Researcher: The target is a paired amphipathic helix protein from Medicago truncatula: MKPQKMKRIYANRPVVDYEYVARYVMKVKTRFQHAGHVYSSFLDILQMYRQKEKNLDEVIREVAILFQGHDDLIHEFANFLPLRG

The starting binder is a 67-residue minibinder: PESMKERILKKLKELREILSIMIAILQIILASYPLSEETKRLVKRLIRKLKEMEKIAEREIREVENQ

The predicted pose of the binder on its target:
């Protein structure tokens, strides 16, 4: 019997690395450094998720609207979510 | 020009905001992905550490404001 290839599939695993999450947050902060209300809205949406005042579907929709025109930020946020396309 | 106190408060408040966002994103990951039990434990430990840092930043903000 031929052994299976044992290579880990890092490209397909969720990234739970502190540095990856921190880099995303800093990218959002920098992108909207001159439109601070967008960054503040992002903070508010996520704080409401922490407080159970928004569910995940509401967060996804509102972040996509908030970051309209910034497809890279939307795509990277979606990477934190399982199996959405 | 900003005072040293104002600069310190600004940086502490920025840190608190960043920590809050990171905690939320990690909680979303924890709730959404089919993670192994080992990975879940690591993510929960990271969330706990970030929450500790958030509490420290909050305390430091209060201490600086009272100076």
């Amino acid at each position: 019997m031929k052994p299976q290839k044992m290579k880990r599939i890092y490209a397909n695993r969720p990234v739970v690395d502190y540095e990856y999450v921190a880099r995303y947050v800093m990218k959002v902060k920098t992108r909207f450094q001159h439109a601070g209300h967008v960054y503040s809205s992002f903070l508010d949406i996520l704080q409401m998720y922490r407080q159970k005042e928004k569910n995940l579907d509401e967060v996804i929709r509102e972040v996509a609207i908030l970051f309209q025109g910034h497809d890279d930020l939307i795509h990277e946020f979606a990477n934190f979510l399982p199996l959405r396309g | 020009p900003e005072s040293m106190k104002e600069r310190i408060l600004k940086k502490l408040k920025e840190l608190r905001e960043i920590l809050s966002i990171m905690i939320a994103i990690l909680q979303i990951i924890l709730a959404s992905y089919p993670l192994s039990e080992e990975t879940k434990r690591l993510v929960k430990r990271l969330i706990r550490k970030l929450k500790e840092m958030e509490k420290i930043a909050e305390r430091e903000i209060r201490e600086v404001e009272n100076q």

Where do they meet?

Modeller: The binder's first helix lies along a hydrophobic surface including target Val21, Val25, Leu43, Leu46 and Phe80, flanked by Lys29 and Arg50. Its second helix reaches target Tyr18 and Arg50. All structures and outcomes here come from computational predictions of the interface, not from measurements.

Researcher: Binder Glu17, in the first helix, rests against target Leu43. Would Glu17Gln outcompete the starting design?

Modeller: Yes, it is predicted to, and it becomes the running best. Gln17 keeps that contact, and a neutral amide probably suits a leucine neighbour better than a charge does.

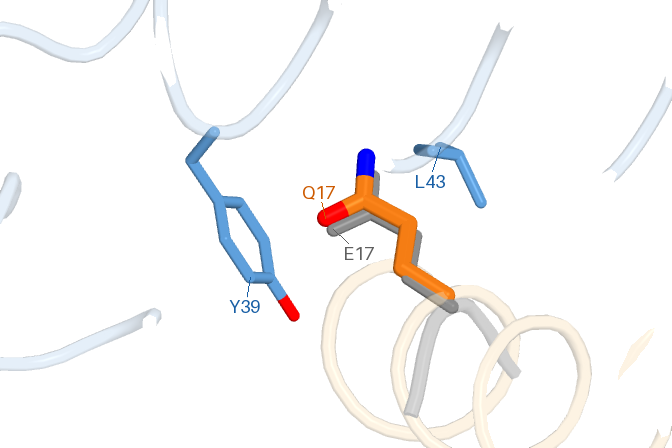
Glu17Gln near target Tyr39 and Leu43, with the old side chain gray, the new one orange and target residues blue. These views use one predicted model apiece and draw its polar contacts as dashes; the text counts only contacts that most of the models share.

Researcher: Further along that helix, Ile28 touches target Tyr49, Leu56 and Leu81. Would you keep Ile28Leu or drop it?

Modeller: Drop it; predicted binding suffers. Leu28 keeps Tyr49 and reaches Phe77 but loses both target leucines, suggesting that isoleucine's branching fits better.

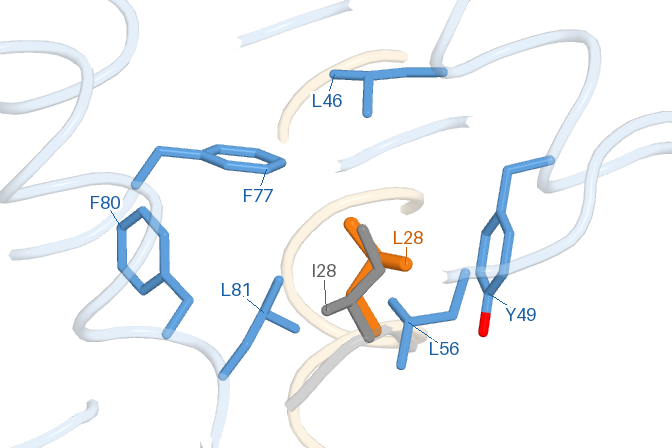
Ile28Leu among target Tyr49, Leu56, Phe77 and Leu81.

Researcher: Ala24, in the same helix, sits against target Leu46 and Arg50. Does Ala24Lys weaken binding?

Modeller: Yes, it is predicted to be far weaker, with no reliable placement on the target. A long, positive side chain probably crowds this spot and repels Arg50.

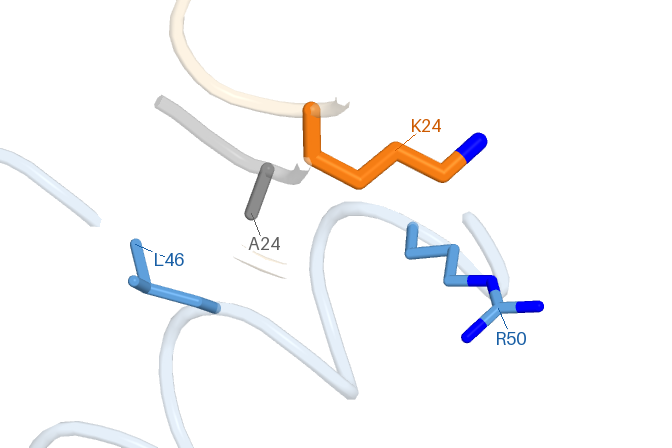
Ala24Lys beside target Leu46 and Arg50.

Researcher: Nearby, binder Met22 contacts target Tyr18, Val21 and Ala22. Rate Met22Glu: helps, hurts, or neutral?

Modeller: It helps in the prediction and joins the running best. Glu22 lies against Tyr18, Val21 and Val25 and hydrogen-bonds to Tyr18, a polar link that may explain the gain.

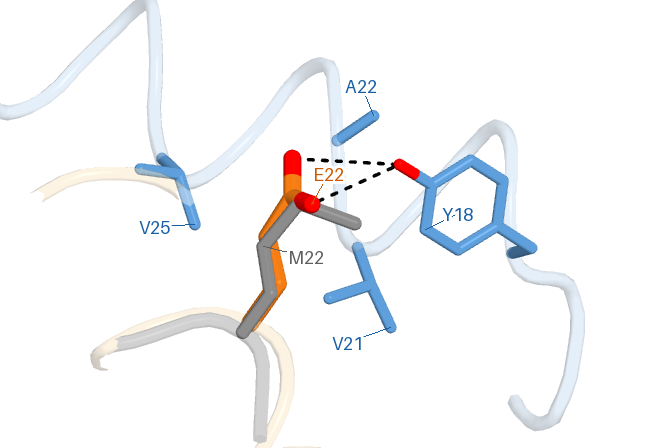
Met22Glu with target Tyr18, Val21, Ala22 and Val25.

Researcher: Binder Ile21 nestles among target Val25, Tyr39, Phe42, Leu43 and Leu46. Would Ile21Ala outcompete the running best?

Modeller: Plausibly not; the predictions look evenly matched, so Ile21 stays. Ala21 retains only Val25. Binder Ile25 picks up Leu46, but the contacts don't really explain why the loss costs so little.

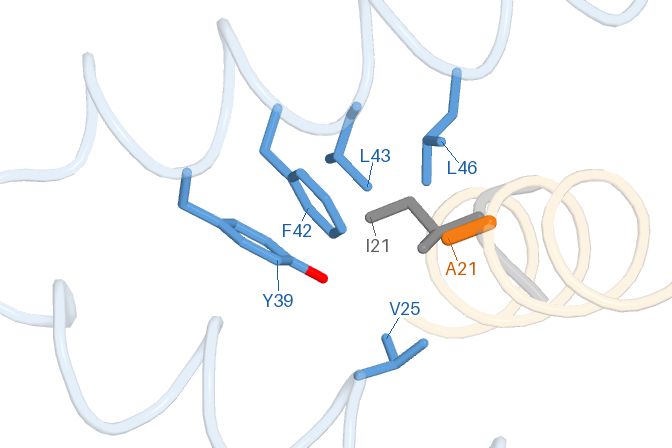
Ile21Ala facing target Val25, Tyr39, Phe42, Leu43 and Leu46.

Researcher: One turn on, Ile25 meets target Val21, Tyr24 and Phe80. Keep Ile25Met or drop it?

Modeller: Drop it; modelled binding suffers badly. Met25 keeps those partners and adds Phe77, so the contacts leave the loss unexplained. Perhaps a compact, branched side chain fits better than a flexible one.

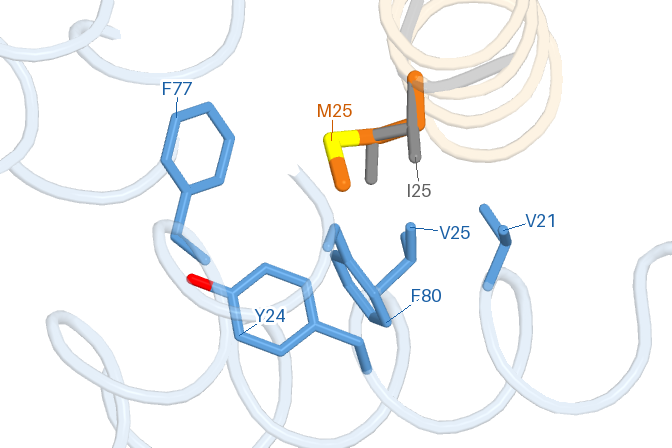
Ile25Met near target Val21, Tyr24, Phe77 and Phe80, with the old binder laid onto the new pose.

Researcher: In the second helix, binder Leu46 leans on target Tyr18. Does Leu46Arg make a weaker binder?

Modeller: No, a stronger one by prediction, and we carry it forward. Arg46 still meets Tyr18, and arginine can pair well with aromatic rings. Binder Leu26 also gains Tyr18 and Val43 gains target Val16, which may contribute. Glu22 loses its hydrogen bond, so that link seems dispensable here.

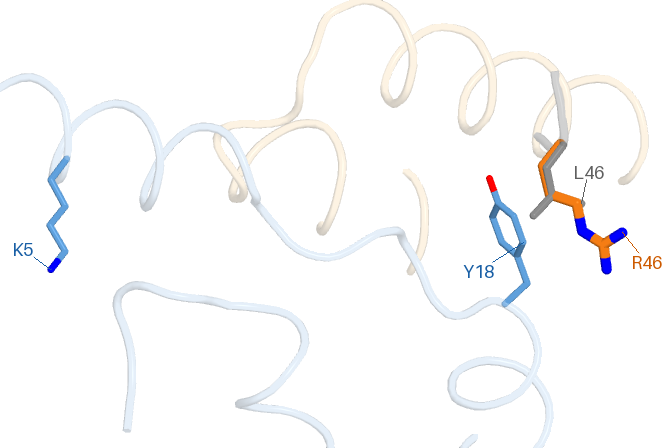
Leu46Arg with target Lys5 and Tyr18.

Researcher: With Glu22 and Arg46 in place, Ile28 still touches target Tyr49, Leu56 and Leu81. How does Ile28Leu rate in this design?

Modeller: It hurts predicted binding severely, leaving no trustworthy bound structure. Losing in both backgrounds suggests that shape matters here as well as hydrophobicity.

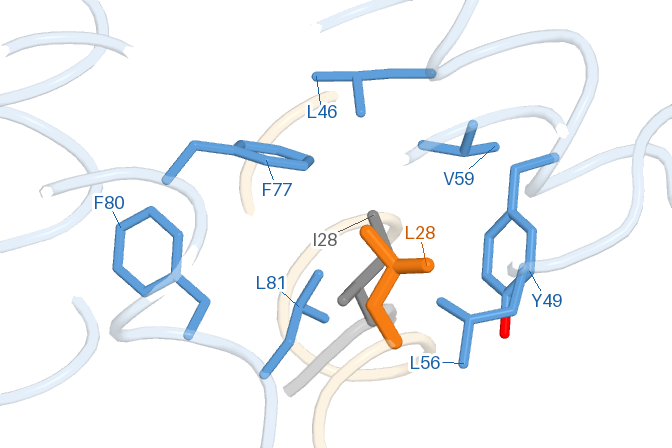
Ile28Leu amid target Tyr49, Leu56, Val59, Phe77 and Leu81.

Researcher: In the first helix, Ala24 contacts target Leu46 and Arg50, and Leu26 contacts Tyr18. Would Ala24Pro with Leu26Ala outcompete the running best?

Modeller: No, it is expected to lose heavily, and its position on the target is uncertain. Proline may disrupt the helix, and alanine may leave Tyr18 less covered; their effects can't be separated.

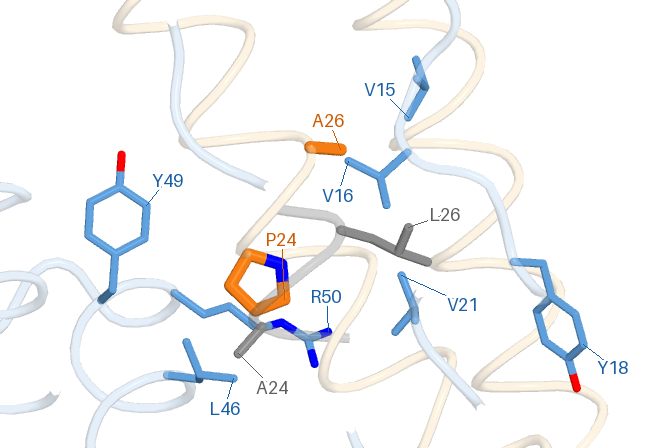
Ala24Pro and Leu26Ala near target Tyr18, Leu46 and Arg50.

Researcher: Ser3, near the binder's N-terminus, has no consistent target contact. Keep Ser3Thr or drop it?

Modeller: Either way; predicted binding hardly shifts, and Ser3 stays. Thr3 is also away from the interface, which probably explains it.

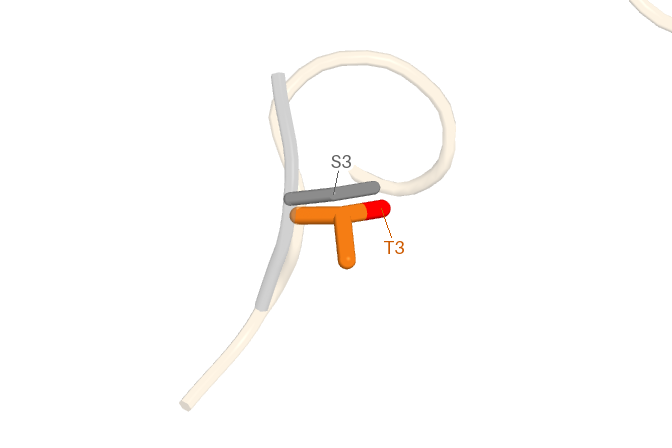
Ser3Thr, with no target residue close enough to draw.

Researcher: Ser20, in the first helix, hydrogen-bonds to target Gln47 and Arg50. Does Ser20Gly weaken binding?

Modeller: Yes, the prediction is weaker. Gly20 only grazes Arg50. Losing the hydroxyl likely matters, and glycine may also loosen the helix.

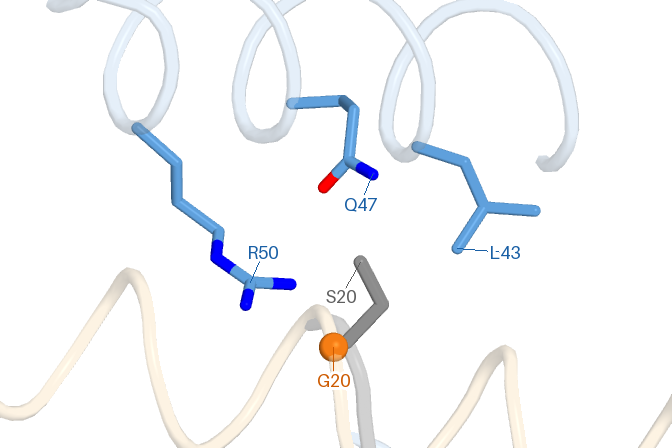
Ser20Gly near target Leu43, Gln47 and Arg50.

Researcher: On the second helix, Arg46 touches target Tyr18 and Glu54 forms a salt bridge with target Arg50. How do you rate Arg46Met with Glu54Arg?

Modeller: The pair hurts predicted binding greatly, and no dependable complex emerges. Arg54 would put like charges together, a plausible cause, though Met46 could share the blame.

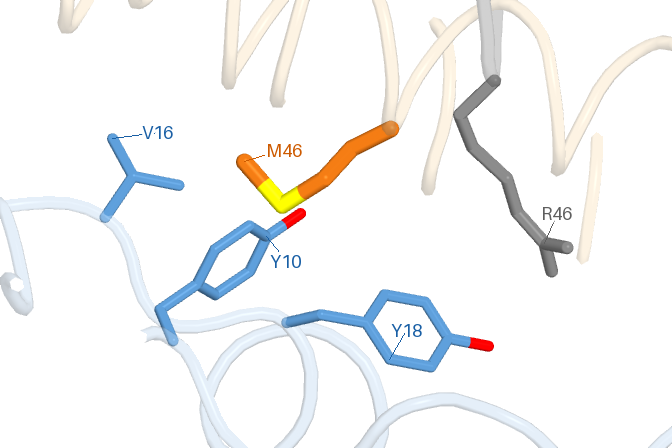
Arg46Met near target Tyr10, Val16 and Tyr18.

Researcher: Glu14, in the first helix, forms a salt bridge with target Lys29. Tyr33, in the binder's loop, contacts target Phe80 and Pro82 and hydrogen-bonds to Asn79's backbone. Would Glu14Asp with Tyr33Asn outcompete the running best?

Modeller: Yes, plausibly it would, going by the prediction, so both carry forward. Asp14 preserves the salt bridge. Asn33 bonds to Phe80's backbone, and both it and binder Ile29 now touch target Tyr10. The smaller residue may make room for Tyr10, but neither edit can be credited alone.

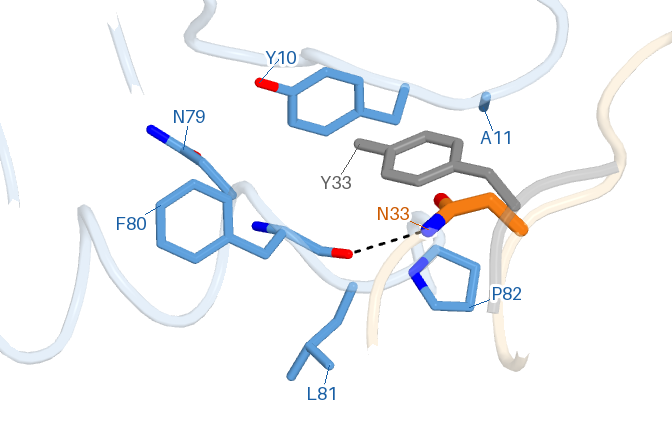
Tyr33Asn among target Tyr10, Asn79, Phe80 and Pro82.

Researcher: Ile21 still occupies the pocket around target Val25 and Phe42, while Ile29, late in the first helix, touches Tyr10, Val16 and Phe80. Keep Ile21Phe with Ile29Val, or drop them?

Modeller: Drop them; computed binding falls sharply. Phe21 additionally reaches target Tyr24 and Val28, while Val29 retains only Phe80. The ring may overfill its pocket, the valine may be too short, or both.

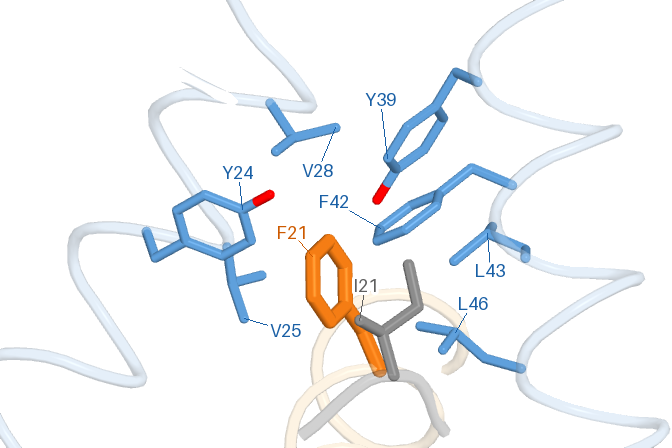
Ile21Phe among target Tyr24, Val25, Val28, Tyr39 and Phe42.

Researcher: Does Ile29Leu alone, at that contact with target Tyr10, Val16 and Phe80, weaken binding?

Modeller: Yes, it is modelled as weaker. Like valine, leucine keeps only Phe80, so isoleucine's combination of length and branching seems to help it reach the others.

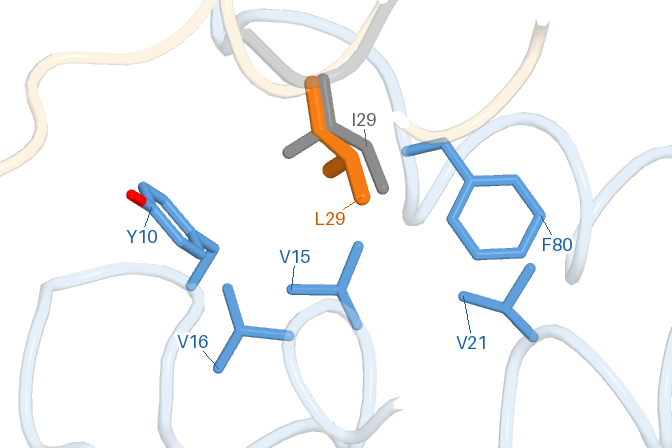
Ile29Leu near target Tyr10, Val16 and Phe80.

Researcher: Ser32, ending the first helix, touches target Pro82. Leu50, in the second, currently has no stable target contact. How do you rate Ser32Ala with Leu50Asn?

Modeller: Neutral in the prediction, so the running best stands. Ala32 brushes target Leu56, Leu81 and Pro82, and Asn50 makes no lasting contact. Both positions appear peripheral.

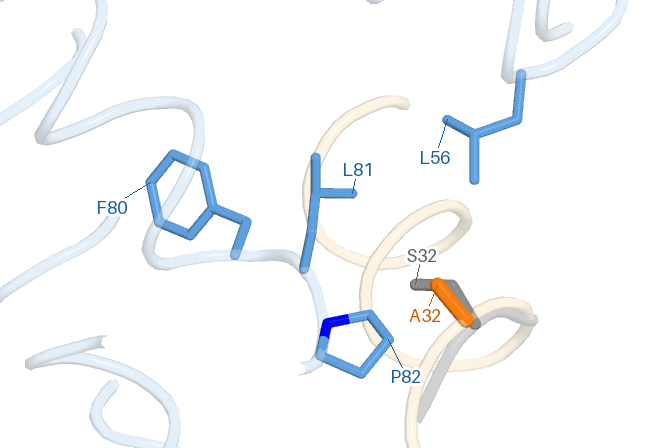
Ser32Ala near target Leu56, Leu81 and Pro82.

Researcher: Gln27, in the first helix, lightly contacts target Tyr49 and Arg50, and Glu54 pairs with that arginine. Would Gln27Leu with Glu54Gln outcompete the running best?

Modeller: No, it is predicted to lose by a wide margin, without a convincing bound arrangement. Gln54 cannot form the salt bridge. Both designs replacing Glu54 fare badly, which implicates its charge, though each includes another edit.

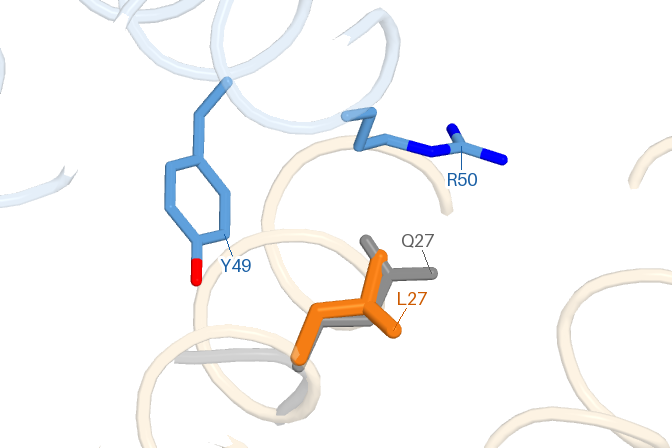
Gln27Leu near target Tyr49 and Arg50, with the variant laid onto the earlier design's pose.

Researcher: Which design is best overall?

Modeller: The one carrying Glu14Asp, Glu17Gln, Met22Glu, Tyr33Asn and Leu46Arg. It has a confidently modelled interface and is predicted to bind far better than the start: PESMKERILKKLKDLRQILSIEIAILQIILASNPLSEETKRLVKRRIRKLKEMEKIAEREIREVENQ

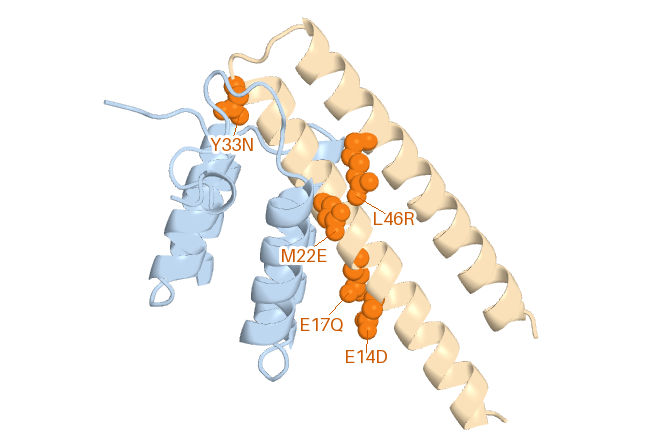
The final complex, with the target pale blue, the binder pale orange and side chains differing from the start as orange spheres.

Researcher: What does this target want from a binder?

Modeller: The predictions favor a helix with isoleucines at binder positions 25, 28 and 29, fitting the target surface around Val21, Tyr49 and Phe80, and a small alanine at 24. Position 21 accepts isoleucine or alanine.

Around that core, they favor polar side chains: Ser20 and probably Glu54 for target Arg50, neutral Gln17 beside Leu43, Glu22 near target Ala22, and Arg46 against Tyr18. Asp14 at target Lys29 and Asn33 at Phe80's backbone are supported only as a pair.

They argue against methionine at 25, leucine at 28 or 29, glycine at 20 and lysine at 24. Proline at 24, phenylalanine at 21 and removing the negative charge at 54 also look risky, though that evidence comes only from combined edits.